Side-chain swaps in a nanobody designed against an Xcc1710-like domain

The target was an Xcc1710-like domain-containing protein from Alphaproteobacteria.

Target sequence: MNDTPGDPAASYQVVERYGTGRFQISGQSFESSVLVFPERVQTWPIMTFAELDEAAFAPVLEAADEIELLLIGCGPRMELVSQAMRAPLRAAGIVIEPMDTGAAARTFNLLLSEDRRVAAGLIALP

Starting nanobody binder, numbered sequentially along the chain: ELQLVESGGGLVQAGGSLTVSCAASGFIFRFSPMGWSRQAPGKERELVAGINIGGNTAYADTVKGRFTISRDNAKNTLYLQMNSLKPEDTAMYYCARLSRPRGSRRVSVDYWGQGTQVTVSG

The two are predicted to dock like this:
């Protein structure tokens, strides 16, 4: 169903479901952690928050022209993100906001519906 | 419903100071870039100050060094402290929610309030 041809919002990603080890995003299933950008999604080779390092953010830095906010779904609960981990993104104009994975998924959908320039790194729930 | 409600405007002598504030509701304030625009009689609106979600600020050259934008995310409130006011600062001051439309590097205003009048005499 398409109300308006060429509607930019029609290409936005939506996190439709999340559960143990999996996500459904815009009709696609993922059995891994994911990076969700406004108009694309990719797998993220991070199984737990403890594995997160600066290299994990490379795809986010490559998208710095597209986003101003990265939500991090840390798994079952919010975790603290160090200043050292925040610094390269801050230099690129990107703020990090950690929360649990479910909260990040829901907040991503809401902010994107307001045309905020947001991405989400969603670590899969155990 | 999105609302931006400005207050604190008034009459002030040249060289004086004034703080205007903006109460925001109906959206996630802490994740929204915000700013202040002004419109003098017979002129177009201009964005004079902006603050991003990380707290970084930017100013128009005409107000740089005299105006300070700040935000209180706990109170959903935006502020503009105006010092060393000049008659040319006389304008309606509008709280603004900012956005950067997809594919654009320019910041634009996507919502603004009713405004608060600042009049600088002398």
């Amino acid at each position: 169903m398409n109300d308006t041809p060429g509607d930019p919002a029609a290409s936005y990603q939506v996190v439709e479901r999340y559960g143990t080890g999996r996500f459904q995003i815009s009709g696609q299933s993922f059995e891994s952690s994911v990076l969700v950008f406004p108009e694309r999604v990719q797998t993220w080779p991070i199984m737990t928050f403890a594995e997160l390092d600066e290299a994990a953010f490379a795809p986010v830095l490559e998208a710095a022209d597209e986003i101003e906010l990265l939500l991090i779904g840390c798994g079952p609960r919010m975790e603290l993100v160090s200043q050292a981990m925040r610094a390269p993104l801050r230099a690129a104009g990107i703020v990090i906001e950690p929360m649990d994975t479910g909260a990040a998924a829901r907040t991503f959908n809401l902010l994107l519906s307001e045309d905020r320039r947001v991405a989400a790194g969603l670590i899969a729930l155990p | 419903e999105l609302q931006l409600v400005e207050s604190g405007g008034g009459l002030v002598q040249a060289g004086g100071s004034l703080t205007v504030s903006c109460a925001a509701s109906g959206f996630i304030f802490r994740f929204s870039p915000m700013g202040w625009s002004r419109q003098a009689p017979g002129k177009e609106r201009e964005l004079v100050a902006g603050i991003n979600i990380g707290g970084n600020t930017a100013y128009a050259d005409t107000v740089k060094g005299r105006f300070t934008i700040s935000r209180d995310n706990a109170k959903n409130t935006l502020y503009l402290q105006m010092n060393s006011l000049k008659p040319e600062d006389t304008a309606m001051y509008y709280c603004a929610r900012l956005s950067r439309p997809r594919g654009s590097r320019r910041v634009s205003v996507d919502y603004w309030g009713q405004g608060t009048q600042v009049t600088v005499s002398g």

Nothing was measured; all structures and effects on binding were computed.

With Ser99Arg and Gly103Arg, both in CDR3, the binder was predicted to bind the target more tightly. The starting design could not be placed reliably on the target, whereas the mutant docked with salt bridges from Arg99 to target Asp115 and from Arg103 to target Glu39. Long, positive side chains probably helped by reaching these acidic loop residues, although their contributions were not separated. This mutant became the working design.

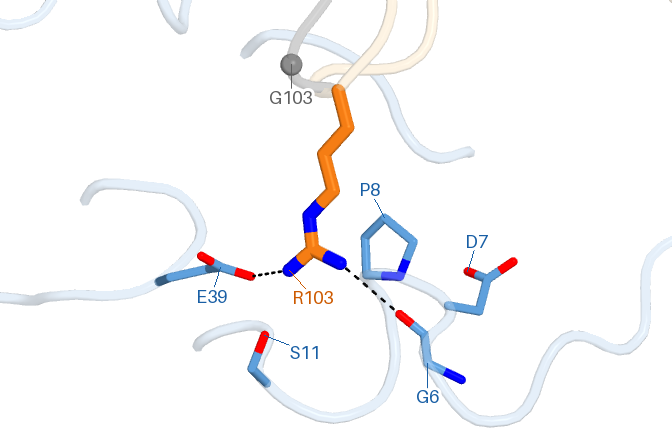
Gly103Arg is shown near target Pro8, Ser11 and Glu39, with the old side chain gray, the new one orange and target residues blue. Throughout, dashed lines are the polar contacts of just the one model drawn; a bond that most other predictions lack is treated as absent in the text.

Predicted binding after Arg99Ala and Arg103Leu was worse than that of the working design. Neither uncharged replacement could keep the salt bridges to target Asp115 and Glu39, and the binder no longer had a well-defined position. Both arginines were retained.

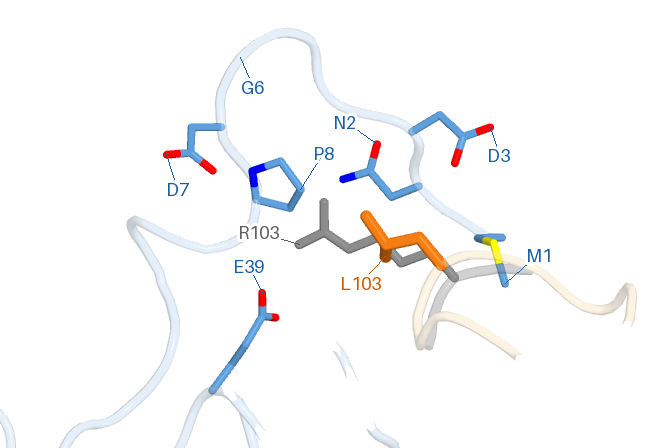
Arg103Leu is shown with target Asp7, Pro8 and Glu39.

Pro33Leu in CDR1, together with Arg99Ser, was predicted to be detrimental to binding. Pro33 had only grazed target Glu68 and Arg116, while Arg99 had paired with target Asp115. The mutant had no reliable placement, perhaps through loss of that charge pair or of the proline's restraint on CDR1, and was discarded.

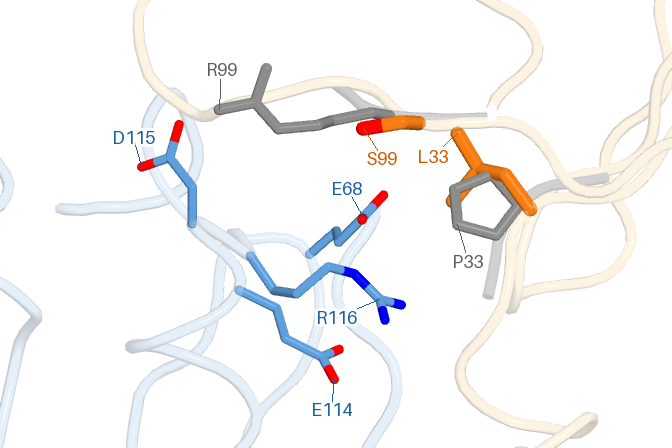
Arg99Ser and Pro33Leu are shown with target Glu68, Glu114, Asp115 and Arg116.

The mutant carrying Phe31Leu in CDR1 and Arg103Ser had a higher computed affinity than the working design. Phe31 had rested against target Leu69, Leu71, Glu97, Thr107 and Leu111. The smaller leucine kept only the packing on strand residues Leu69 and Glu97, plus a backbone hydrogen bond to target Arg116. Ser103 gave up the salt bridge to target Glu39 and found no lasting partner. These losses did not explain the gain, but showed that the bridge was dispensable here. Both swaps were carried forward.

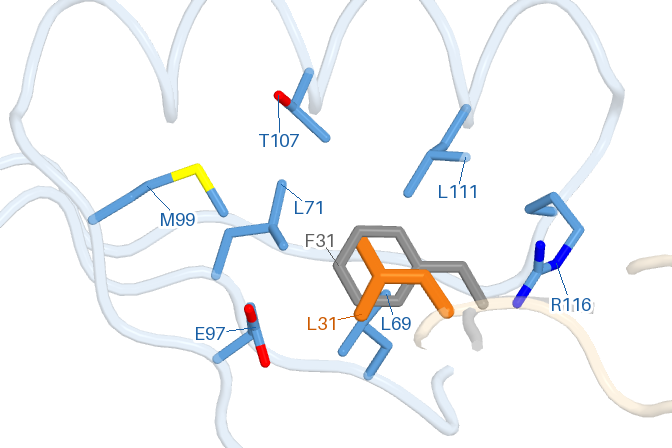
Phe31Leu is shown with target Leu69, Leu71, Glu97, Thr107, Leu111 and Arg116.

With Leu31Met and the CDR3 swap Pro101Asn, the binder was expected to bind far less tightly. Leu31 had packed against target Leu69 and Glu97, and Pro101 had lightly touched target Asp115 and Arg117. The mutant could not be docked with confidence, leaving the cause uncertain; a more flexible side chain at 31 or a looser CDR3 backbone may have contributed. Neither swap was kept.

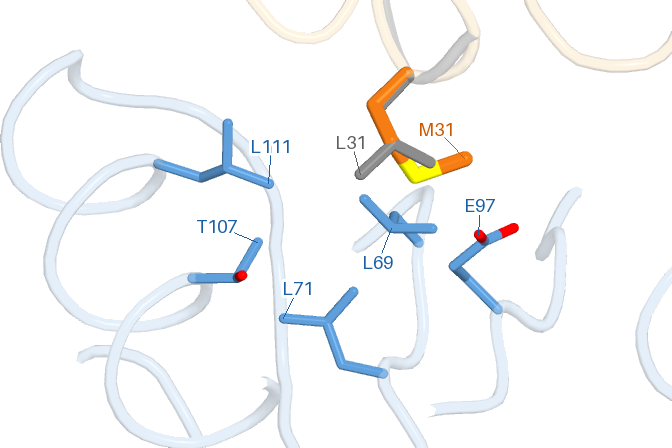
Leu31Met is overlaid on the earlier design's pose, near target Leu69, Leu71 and Glu97.

Modelled binding after Arg30Lys in CDR1 and Gly54Leu in CDR2 was far worse than that of the working design. Arg30 had formed a salt bridge with target Glu97, and Gly54 had just reached target Val95. No dependable pose remained. Because lysine preserves the positive charge, bulk in place of glycine seemed the likelier cause. The working design was unchanged.

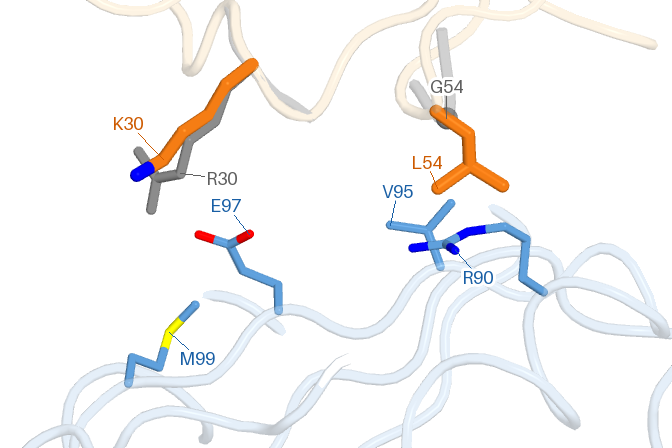
Arg30Lys and Gly54Leu are overlaid on the earlier design's pose, near target Arg90, Val95 and Glu97.

Arg99Trp and Pro101Val were together predicted to be highly detrimental. Tryptophan put a large neutral ring where arginine had paired with target Asp115, and valine replaced the proline beside target Asp115 and Arg117. Lost charge, crowding or altered loop shape could each have mattered. The mutant lacked a settled binding position and was set aside.

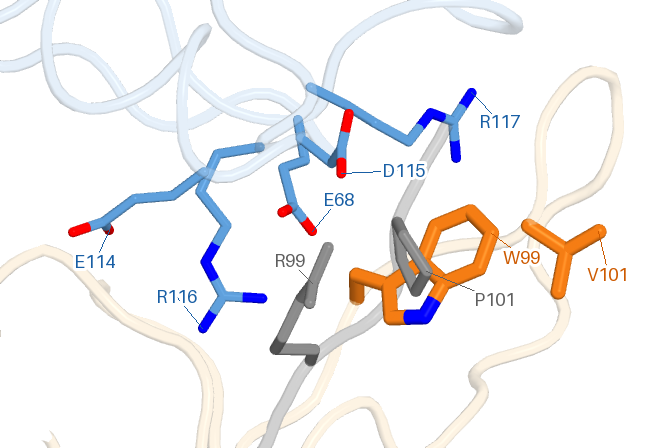
Arg99Trp and Pro101Val are shown with target Glu114, Asp115, Arg116 and Arg117.

The mutant with Arg100Thr and Ser103Arg, both in CDR3, had a higher predicted affinity than the working design. Arg100 had lain close to the similarly charged target Arg117, so the small, neutral threonine plausibly relieved repulsion. It made only light contact with target Glu68 and Asp115 through Arg117, while the restored Arg103 lay against target Pro8. The gain came despite the loss of salt bridges from binder Arg97 to target Glu114 and from binder Arg99 to target Asp115. Both swaps entered the working design.

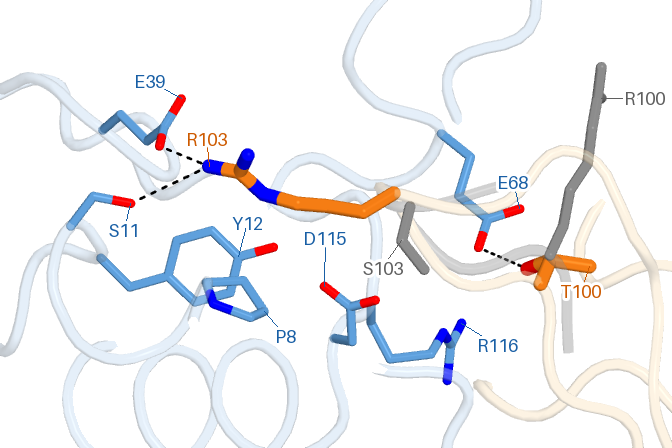
Ser103Arg and Arg100Thr are shown with target Pro8, Glu39, Glu68 and Asp115.

With Arg30His and Gly54Ile, the binder was predicted to bind much less tightly. His30 still lay against target Glu97, but a hydrogen bond replaced the salt bridge, as expected for a mostly neutral side chain. Ile54 pressed against target Gly93 and Val95. Elsewhere, binder Arg97 regained its bridge to target Glu114, while binder Arg99 lost a hydrogen bond to that residue's backbone. The missing charge and a shift in seating may both have been costly, and the swaps were dropped.

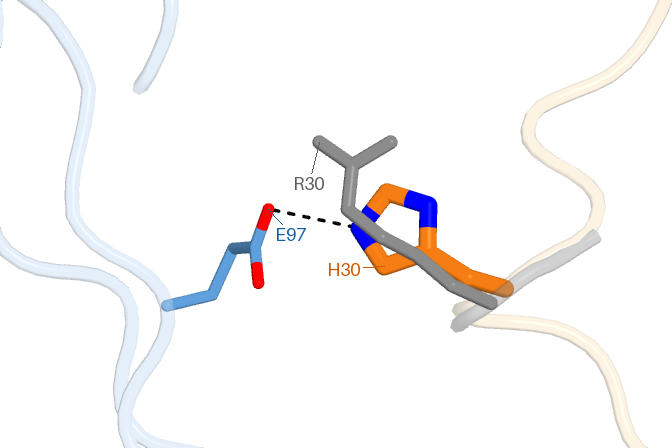
Arg30His is shown with target Glu97.

Computed binding after Ser32Leu in CDR1 and Ser108Glu in CDR3 was worse than that of the working design. Leu32 packed against target Arg116, which serine had only brushed, while position 108 stayed out of steady contact. Backbone hydrogen bonds from binder Leu31 to target Arg116 and from binder Arg102 to target Asp115 disappeared, and binder Arg97 approached the positive Arg116. New hydrogen bonds from binder Leu98 to target Arg116 and from binder Arg105 to target Asp65 apparently did not compensate. Neither swap was adopted.

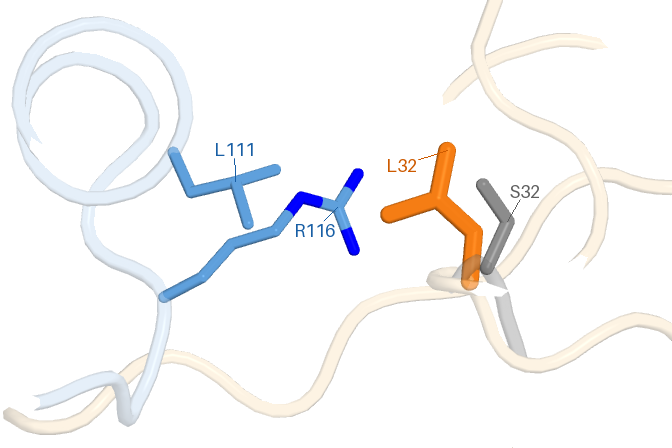
Ser32Leu is shown with target Leu111 and Arg116.

Pro101Gly and Arg106Thr, both in CDR3, were predicted to weaken binding. Glycine grazed target Asp115 as proline had, and neither residue at 106 held a steady contact, so the contacts offered no explanation. Greater loop flexibility or reduced positive charge may have been responsible. The working design stood.

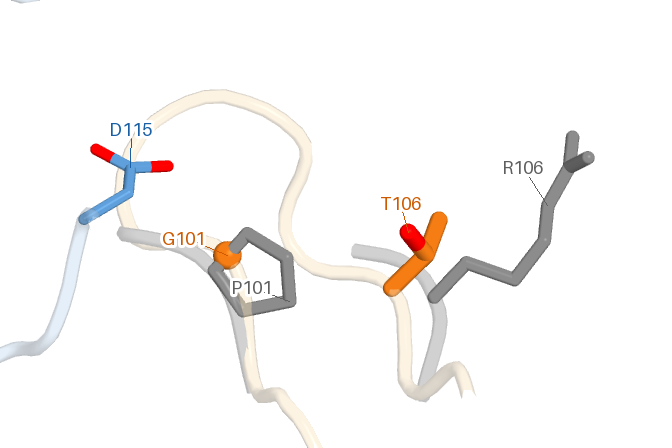
Pro101Gly and Arg106Thr are shown with target Asp115.

The mutant combining Gly54Leu with Ser104Thr in CDR3 had a lower modelled affinity than the working design. Where glycine had scarcely met target Val95, Leu54 packed against target Arg90, Gly93 and Val95 and made a backbone hydrogen bond to Arg90. Position 104 had no stable partner before or after. As in the Ile54 mutant, binder Arg97 gained a bridge to target Glu114 and binder Arg99 lost its hydrogen bond there, suggesting that bulk in CDR2 disturbed the seating of CDR3. The mutant was not retained.

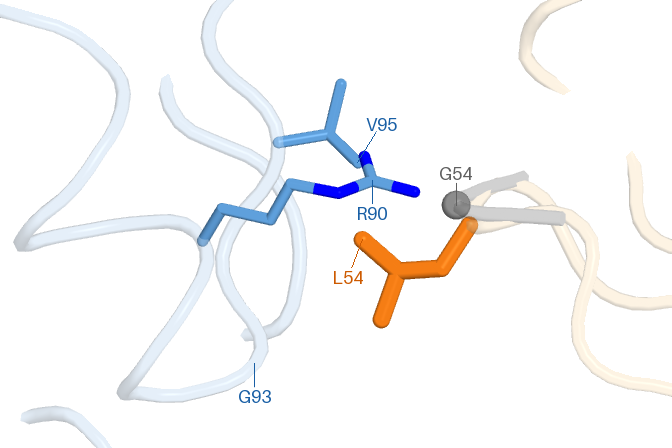
Gly54Leu is shown with target Arg90, Gly93 and Val95.

With the CDR3 swaps Arg102Ser and Asp110Ser, the binder was expected to bind far less tightly. Arg102 had packed among target Tyr12, Pro38, Asp115 and Arg117, formed salt bridges with target Glu39 and Glu66, and hydrogen-bonded through its backbone to Asp115. Ser102 merely skimmed Tyr12, Glu66 and Arg117. Binder Thr100 gained packing on target Arg117, but binder Arg99 lost its bond to the target Glu114 backbone. Since position 110 lost only a faint contact with target Met1, emptying the site around 102 was the likelier cause. Both swaps were rejected.

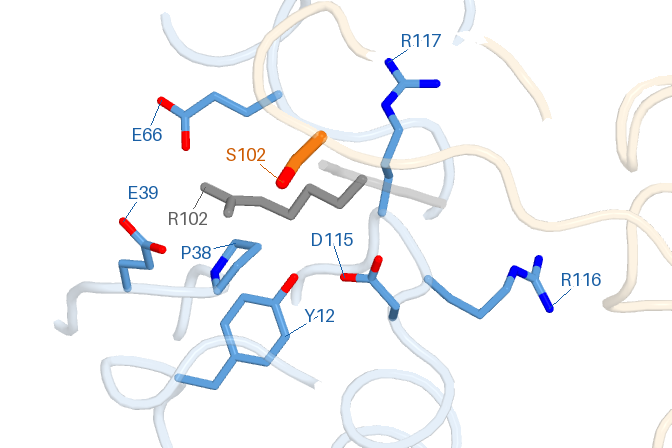
Arg102Ser is shown with target Tyr12, Pro38, Glu39, Glu66, Asp115 and Arg117.

Predicted binding after Arg30Lys and Pro101Tyr was on par with that of the working design. Lys30 preserved both the packing and the salt bridge with target Glu97, and Tyr101 lay against target Pro5 in place of proline's light touch on Asp115. This suggested that either positive residue could serve at 30, and that Gly54Leu had been the problem when paired with Arg30Lys earlier. With no clear gain, neither swap was carried forward.

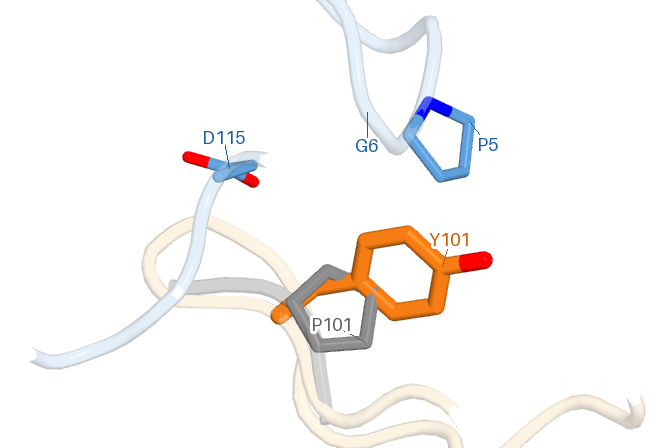
Pro101Tyr is shown with target Pro5, Gly6 and Asp115.

Arg99His and Arg102Ile were together predicted to be beneficial for binding. His99 kept the hydrogen bond to the target Glu114 backbone, added one to the Asp115 backbone and packed against that residue. Ile102 gave up arginine's salt bridges and backbone hydrogen bonds but nestled among target Tyr12, Pro38, Asp115, Arg116 and Arg117. Binder Arg97 again paired with target Glu114, and binder Thr100 settled against target Arg117. Compared with the Ser102 mutant, this suggested that filling the site mattered more than charge, although neither swap was tested alone. Both were kept.

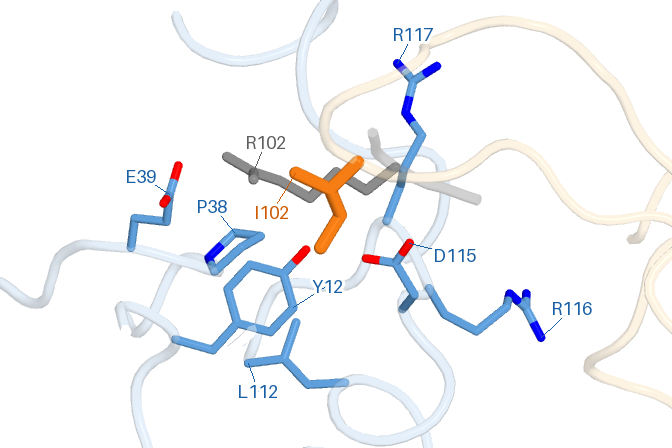
Arg102Ile is shown with target Tyr12, Pro38, Asp115, Arg116 and Arg117.

That mutant was the best design overall, with a confidently modelled interface and far better predicted binding than the start. It differed from the starting nanobody by Phe31Leu, Ser99His, Arg100Thr, Arg102Ile and Gly103Arg.

Final sequence: ELQLVESGGGLVQAGGSLTVSCAASGFIFRLSPMGWSRQAPGKERELVAGINIGGNTAYADTVKGRFTISRDNAKNTLYLQMNSLKPEDTAMYYCARLHTPIRSRRVSVDYWGQGTQVTVSG

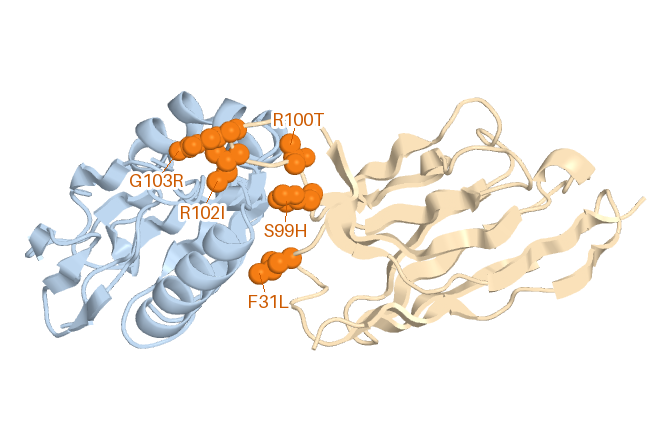
The final complex is shown with the target pale blue, the binder pale orange and side chains that differ from the start as orange spheres.

Along the target's strands, the predictions favored arginine or lysine at binder position 30 to pair with target Glu97, and leucine at 31 against target Leu69 and Glu97. Binder Ile53, never varied, covered target Glu68, Leu69 and Val95. At the target's Asp115 loop, they favored a hydrogen-bond donor with sufficient reach at binder position 99, such as histidine or arginine, a small neutral residue at 100, and a substantial side chain such as isoleucine at 102, against target Tyr12 and Pro38. Binder Arg97, Arg103 and Arg105 added salt bridges to target Glu114, Glu39 and Asp65, respectively, although Arg105 also lay near the positive target Arg117.

Because swaps always came in pairs, these preferences remained inferences. With that caveat, the predictions favored avoiding bulky replacements for binder Gly54 or Ser32 even where they added contacts, loss of positive charge at 30, a small side chain at 102, and a positive residue at 100 beside target Arg117. They also favored keeping binder Pro101, for which only the tyrosine mutant held level.